# Side-chain substitutions in a minibinder against a STAS/SEC14 domain protein

The target is a STAS/SEC14 domain-containing protein from Motiliproteus.

Target sequence: MDAIVAARIEISRRGEMLHALMTGRVCPTSIRLAFLDIASCCLEHNIGRLLLEDRSSFRGSAQLKPQDVFELSLCFSEWFRGRQVAYVCRETDFDLGLGVMTCKANGLNIECFGSYDQGLSWLLHAHSQPPLSELGPELLVDRQLVS

Starting minibinder: SKYEKLIKKLEKLIKKLDDILKKKGGKMSEEEKDYVESLKRIASNAIKHLKKTGDETFASEVIKTISEEMPEI

Every structure here is computed, and every verdict on binding is drawn from those predictions rather than from measurement.

## Step 1. Phe58Trp + Glu69Phe

With Phe58Trp + Glu69Phe, the design is a far better predicted binder than the start and becomes the incumbent, the design to beat. Both positions lie on the binder's third helix. Trp58 keeps phenylalanine's contacts with target Leu36, Ala39, Leu43 and Trp79 and also reaches Ser40. Phe69 replaces a charged group beside target Leu33 and extends to Thr29. Fuller burial of nonpolar surface probably outweighs the polar contacts lost elsewhere, though the substitutions' shares cannot be separated.

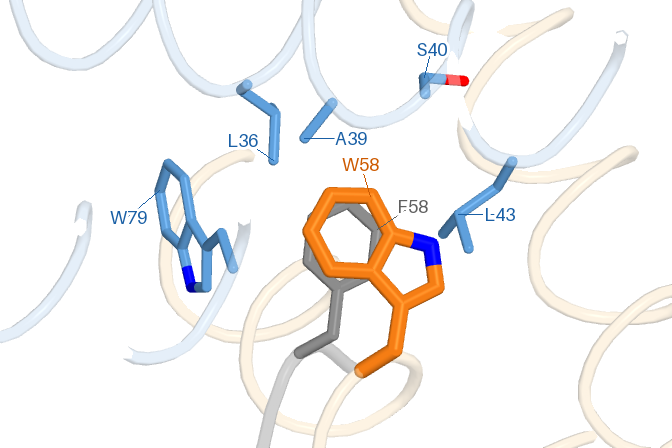
Phe58Trp among target Leu36, Ala39, Ser40, Leu43 and Trp79, with the old side chain gray, the new one orange and target residues blue. These views use one predicted model apiece and draw its polar contacts as dashes; some don't hold up in repeat predictions, and the text doesn't count them.

## Step 2. Glu37Arg + Thr57Arg

Glu37Arg + Thr57Arg yields a better predicted binder, and both substitutions are carried forward. Binder position 37, on the second helix, has no lasting target contact in either form. Where Thr57 only grazes target Glu78, the longer Arg57 lies against it and forms a salt bridge, while also approaching the like-charged target Arg81. Either that bridge or the more positive overall charge could contribute.

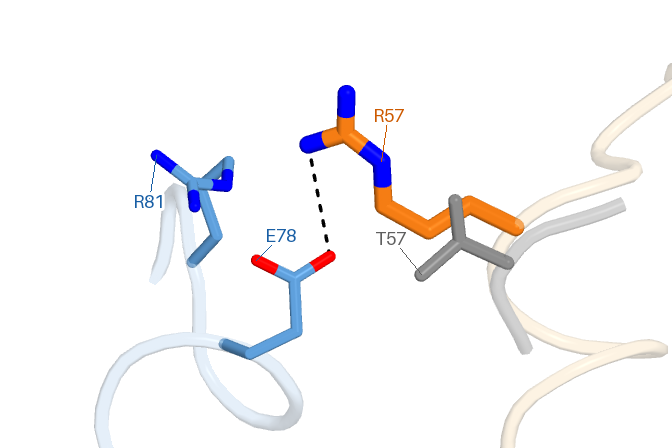
Thr57Arg with target Glu78 and Arg81.

## Step 3. Asn45Asp + Glu72Gln

The Asn45Asp + Glu72Gln variant is a poorer predicted binder, so the incumbent stays. Asn45, on the binder's second helix, hydrogen-bonds to target Glu44. Aspartate has nearly the same shape but lacks the amide donor and sets one negative charge beside another, a likely source of the decline. Binder position 72 only brushes the target in either form.

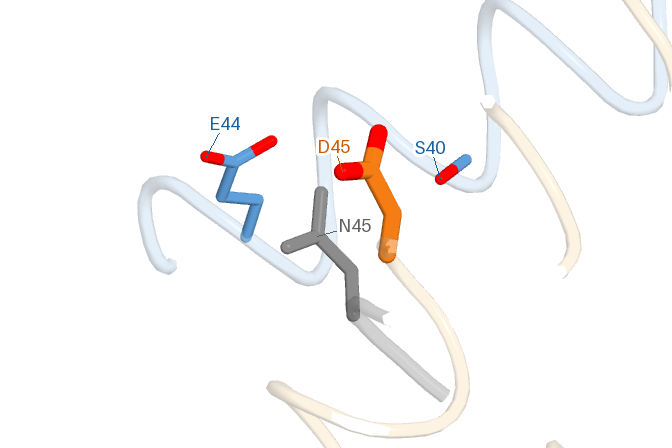
Asn45Asp with target Ser40 and Glu44.

## Step 4. Glu32Met + Val62Glu

Glu32Met + Val62Glu makes a far poorer predicted binder and is discarded. No reliable complex emerges, so only the old contacts offer clues. Binder Glu32 has no regular partner on the target, while Val62 lightly touches target Leu36. A carboxylate so near that nonpolar side chain may be costly to bury.

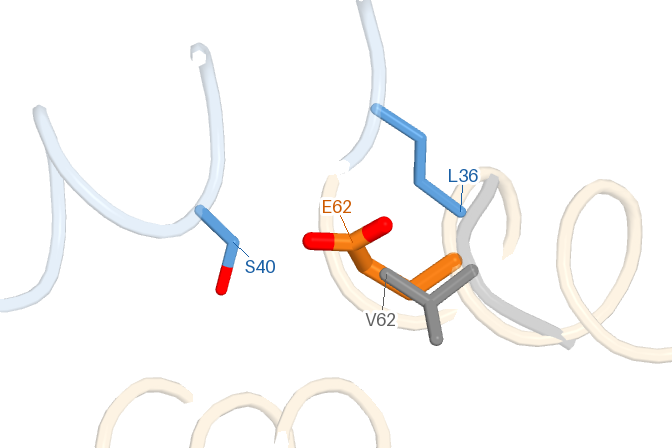
Val62Glu with target Leu36 and Ser40, the variant overlaid on the incumbent's pose.

## Step 5. Asp34Asn + Arg41Glu

A far poorer predicted binder results from Asp34Asn + Arg41Glu, and neither is kept. On the binder's second helix, Glu41 turns arginine's like-charge encounter with target Arg143 into a salt bridge, but comes close to target Glu44. Asn34 loses aspartate's faint contact with Arg143, and binder Ser38 loses a hydrogen bond to target Asp37. The acidic neighborhood may cost more than the new bridge returns.

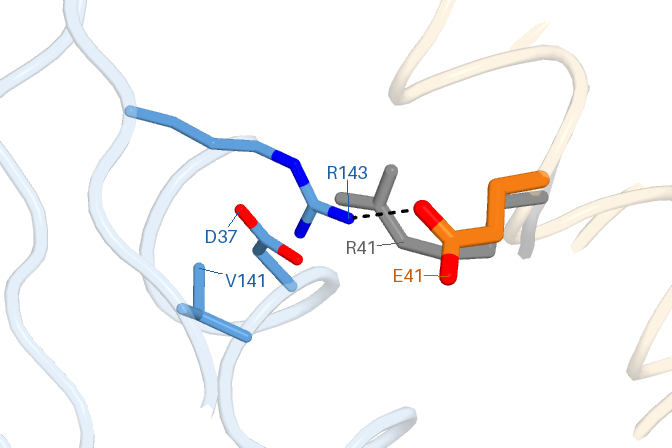
Arg41Glu with target Asp37, Val141 and Arg143.

## Step 6. Arg41Glu + Glu61Lys

Arg41Glu + Glu61Lys is also a far poorer predicted binder than the incumbent and is dropped. Its placement on the target is uncertain. Binder Glu61 rests against target Glu78 and Trp79 and hydrogen-bonds to the latter, a bond that a lysine side chain cannot accept. Since Arg41Glu also features in the previous decline, Lys61 cannot be singled out.

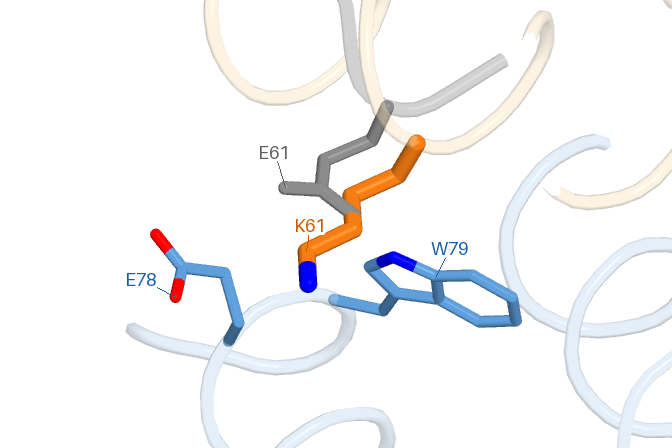
Glu61Lys with target Glu78 and Trp79.

## Step 7. Glu31Asp + Arg57Ser

After Glu31Asp + Arg57Ser, the design is a comparable predicted binder, and the incumbent is retained. Binder Asp31 still meets target Gln144, as glutamate does. Ser57 gives up the salt bridge to target Glu78 but also avoids target Arg81. Those effects may cancel, or the bridge may be worth less than step 2 suggests.

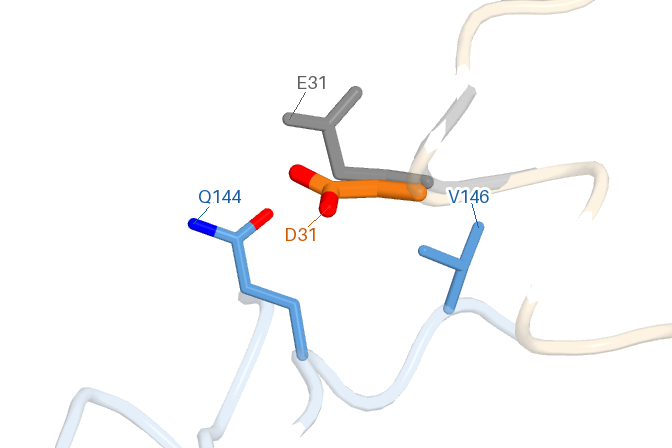
Glu31Asp with target Gln144 and Val146.

## Step 8. Trp58Met + Glu72Lys

Trp58Met + Glu72Lys leaves a far poorer predicted binder, which is set aside. Of the target patch covered by binder Trp58, methionine retains only Trp79, and binder Glu61 loses its hydrogen bond to that residue. Lys72 merely skims target Met1 and Ile4. A slender, flexible side chain seems unable to replace the broad indole, even though it is hydrophobic.

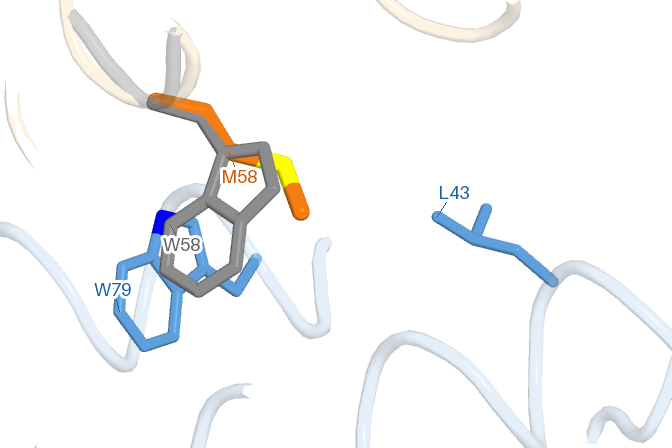
Trp58Met with target Leu43 and Trp79, the incumbent overlaid on the variant's pose.

## Step 9. Glu32Asp + Phe69Gln

The incumbent also survives Glu32Asp + Phe69Gln, a far poorer predicted binder. Binder position 32 stays clear of the target. Phe69 spans target Thr29, Arg32 and Leu33, whereas Gln69 reaches only Leu33. Binder Glu61 trades its hydrogen bond with target Trp79 for a salt bridge with Arg32, but this apparently cannot make up for the missing ring.

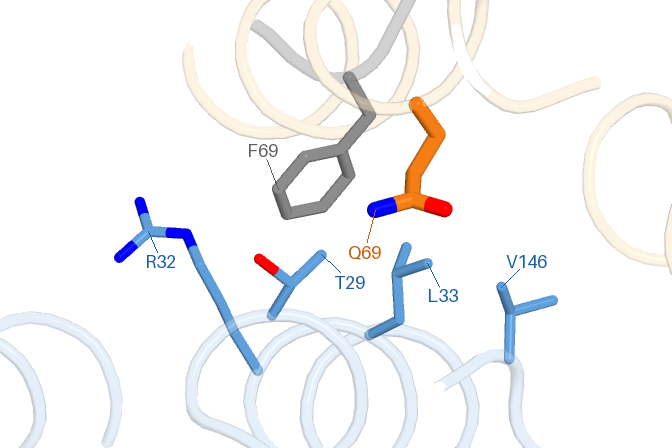
Phe69Gln with target Thr29, Arg32, Leu33 and Val146.

## Step 10. Ile42Tyr + Trp58Gln

Ile42Tyr + Trp58Gln produces a far poorer predicted binder and goes no further. Binder Ile42 lies against target Leu36, Asp37 and Ser40; its replacement, Tyr42, takes over the very patch that Trp58 covered, while Gln58 contacts only target Leu43. The binder shifts, and its contacts with target Gln144 and Glu44 suffer. Supplying the aromatic ring from the second helix seems not to reproduce the original fit.

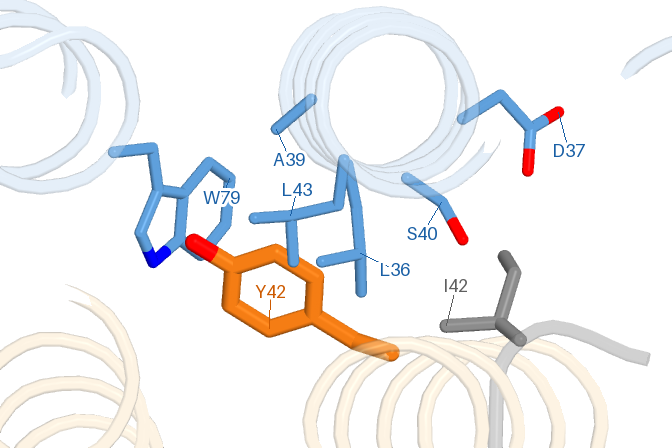
Ile42Tyr with target Leu36, Asp37, Ala39, Ser40, Leu43 and Trp79.

## Step 11. Glu32Lys + Phe69Glu

With Glu32Lys + Phe69Glu, the variant is a far poorer predicted binder and is not adopted. Binder Lys32 makes only glancing contact with target Val146. Glu69, the starting residue, touches target Leu33 but loses the ring's contacts with Thr29 and Arg32, and binder Arg57 loses its bridge to target Glu78. As with glutamine, a polar side chain appears ill suited to position 69.

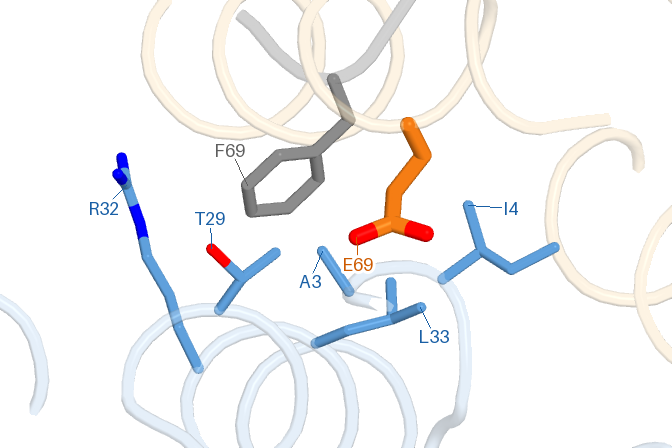
Phe69Glu with target Ala3, Ile4, Thr29, Arg32 and Leu33.

## Step 12. Glu32Lys + Lys64Gln

Glu32Lys + Lys64Gln is neither a better nor a poorer predicted binder to any clear degree, and the incumbent stands. Neither binder position engages the target consistently, before or after. Because Lys32 is tolerated here, Phe69Glu is the probable cause of the decline in step 11.

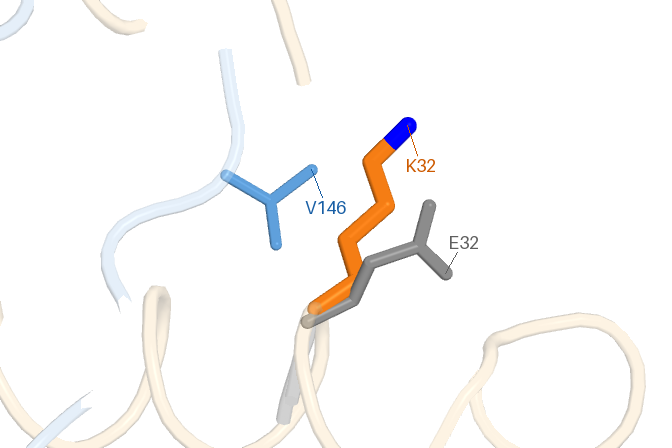
Glu32Lys with target Val146.

## Step 13. Glu31His + Trp58Leu

Glu31His + Trp58Leu gives a far poorer predicted binder and is passed over. The model finds no dependable binding arrangement. Binder Glu31's contact with target Gln144 may matter, but the likelier problem is that Leu58 is too small to stretch from target Leu36 to Leu43 and Trp79, in keeping with the methionine and glutamine variants.

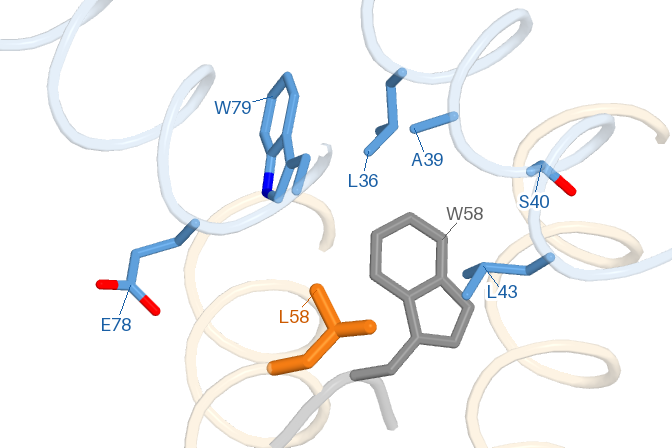
Trp58Leu with target Leu36, Ala39, Ser40, Leu43, Glu78 and Trp79.

## Step 14. Glu31Arg + Phe69Glu

The pair Glu31Arg + Phe69Glu is a far poorer predicted binder, leaving the incumbent in place. The docking is too uncertain to show new contacts. Removing binder Phe69 from target Thr29, Arg32 and Leu33 could suffice to explain the result, so little is learned about arginine at binder position 31, beside target Gln144.

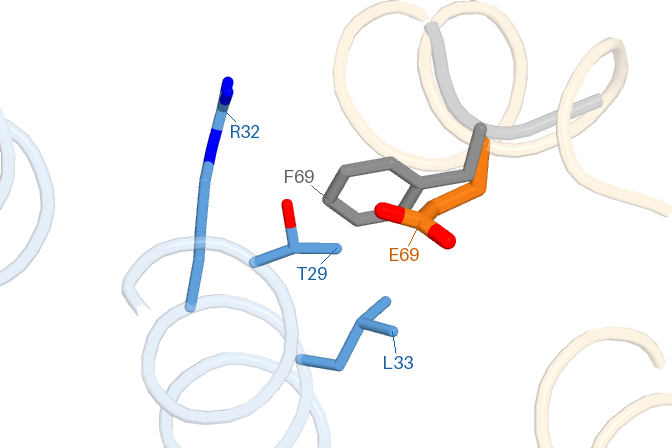
Phe69Glu with target Thr29, Arg32 and Leu33, the variant overlaid on the incumbent's pose.

## Step 15. Thr65Trp + Phe69Glu

Thr65Trp + Phe69Glu likewise makes a far poorer predicted binder and is abandoned. No convincing complex forms. Binder Thr65 sits against target Leu36, a helical turn from position 69. Tryptophan there does not compensate for the lost phenylalanine, and whether its bulk does harm of its own remains unknown.

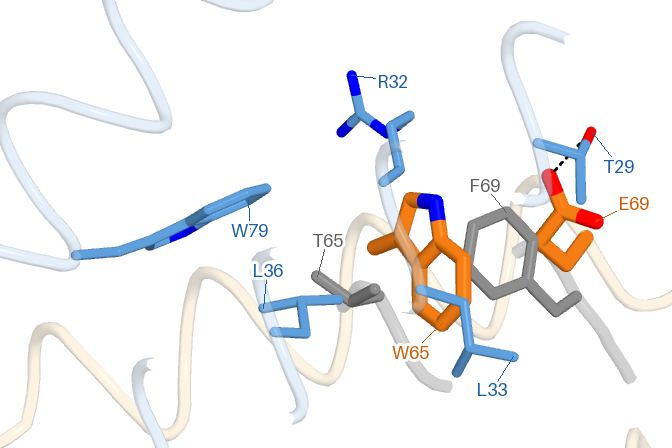
Thr65Trp + Phe69Glu with target Thr29, Arg32, Leu33, Leu36 and Trp79.

## Step 16. Tyr35Phe + Thr65Glu

From Tyr35Phe + Thr65Glu comes a better predicted binder, the new incumbent. Binder Glu65 keeps threonine's contact with target Leu36, adds Trp79 and takes over from binder Glu68 in a salt bridge with target Arg32. Its methylenes can lie along nonpolar surface while its carboxylate meets the charge. Binder Phe35, lacking the hydroxyl, retains target Leu33 and gains Met1. New hydrogen bonds to target Ser40 and Thr29 appear elsewhere, and either substitution may contribute.

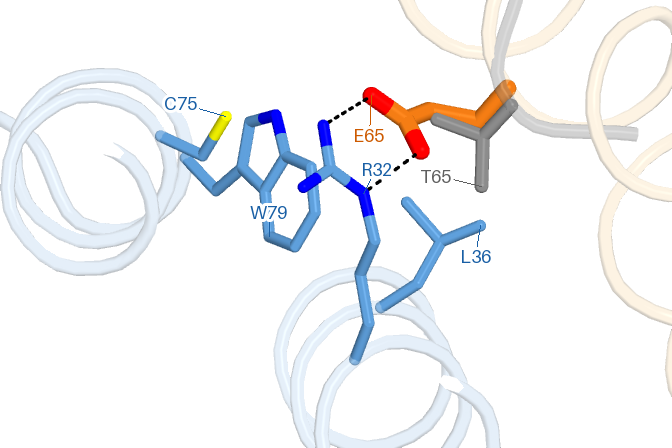
Thr65Glu with target Arg32, Leu36, Cys75 and Trp79.

## Step 17. Glu61Gln + Glu65Asp

Glu61Gln + Glu65Asp turns the incumbent into a far poorer predicted binder, and both are rejected. Although the substitutions are conservative, the model cannot place the variant with confidence. Binder Asp65 may be too short to cross target Leu36 and reach Arg32, and neutral Gln61 may be a weaker hydrogen-bond partner for target Trp79.

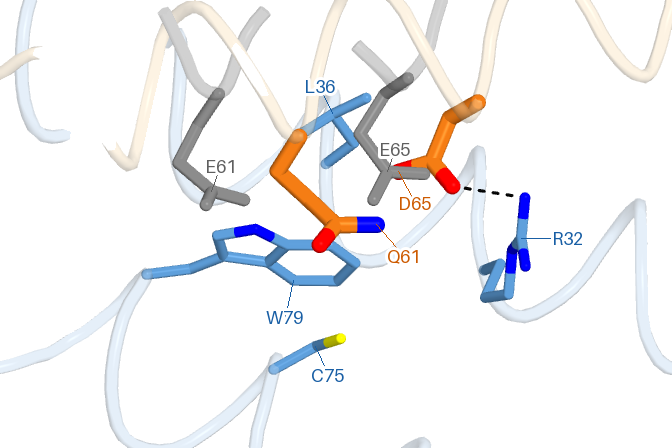
Glu61Gln + Glu65Asp with target Arg32, Leu36, Cys75 and Trp79.

## Step 18. Ser38Ala + Asn45Ile

Ser38Ala + Asn45Ile is a better predicted binder and replaces the incumbent. Binder Ala38 gives up serine's hydrogen bond to target Arg143 and settles against Leu33. Binder Ile45 exchanges hydrogen bonds to target Ser40 and Glu44 for close packing with the same residues, and binder Glu68 regains its bridge to target Arg32. Exposed hydrogen bonds compete with water, so nonpolar contact may be worth more here; alanine also favors a helix.

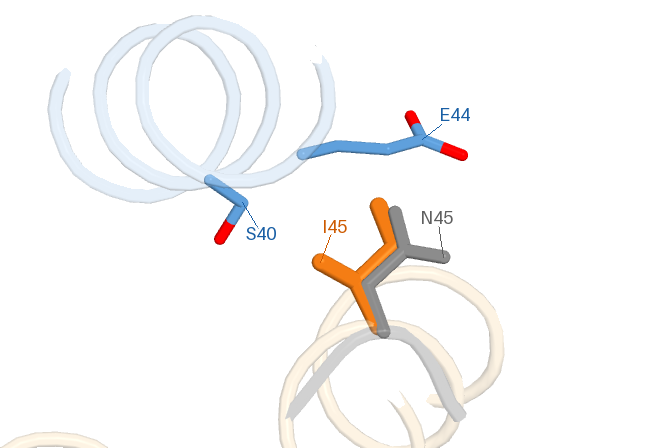
Asn45Ile with target Ser40 and Glu44.

## The resulting design

The best design overall is that of step 18, a far better predicted binder than the start, with a confidently modelled interface. It carries Tyr35Phe + Glu37Arg + Ser38Ala + Asn45Ile + Thr57Arg + Phe58Trp + Thr65Glu + Glu69Phe.

Final sequence: SKYEKLIKKLEKLIKKLDDILKKKGGKMSEEEKDFVRALKRIASIAIKHLKKTGDERWASEVIKEISEFMPEI

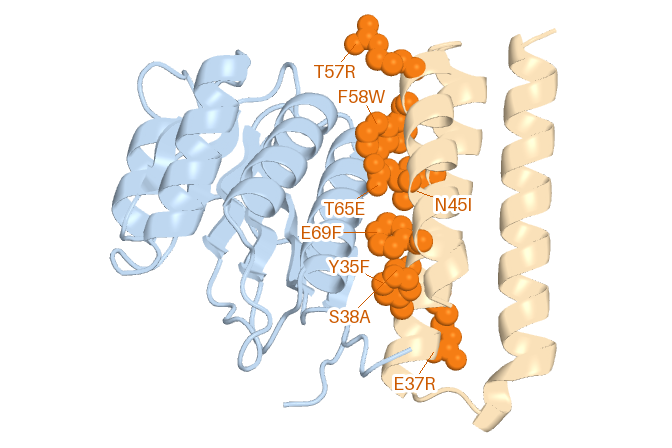
The final complex, with the target pale blue, the binder pale orange and side chains that differ from the start as orange spheres.

## What the predictions favor

The predictions favor aromatic anchors on the binder's third helix: tryptophan at 58 over target Leu36, Ala39, Ser40, Leu43 and Trp79, and phenylalanine at 69 over target Thr29, Arg32 and Leu33. Between them, they favor glutamate at 61 to hydrogen-bond with target Trp79 and at 65 to pair with target Arg32, supported by binder Glu68.

On the second helix, the preferred face is largely nonpolar. Binder Phe35, Ala38 and Leu39 gather around target Leu33, Ile42 meets target Leu36 and Asp37, and Ile45 meets target Ser40 and Glu44. Binder Arg41 pairs with target Asp37. Binder positions 32, 57 and 64 appear more permissive.

The predictions disfavor smaller side chains at binder position 58, polar ones at 69, and acids at 41 or 45, near the target's own carboxylates. A charge at 62 and changes to the glutamates at 61 and 65 also call for caution. Because substitutions come in pairs, these preferences are firmest at 58 and 69, where several variants agree.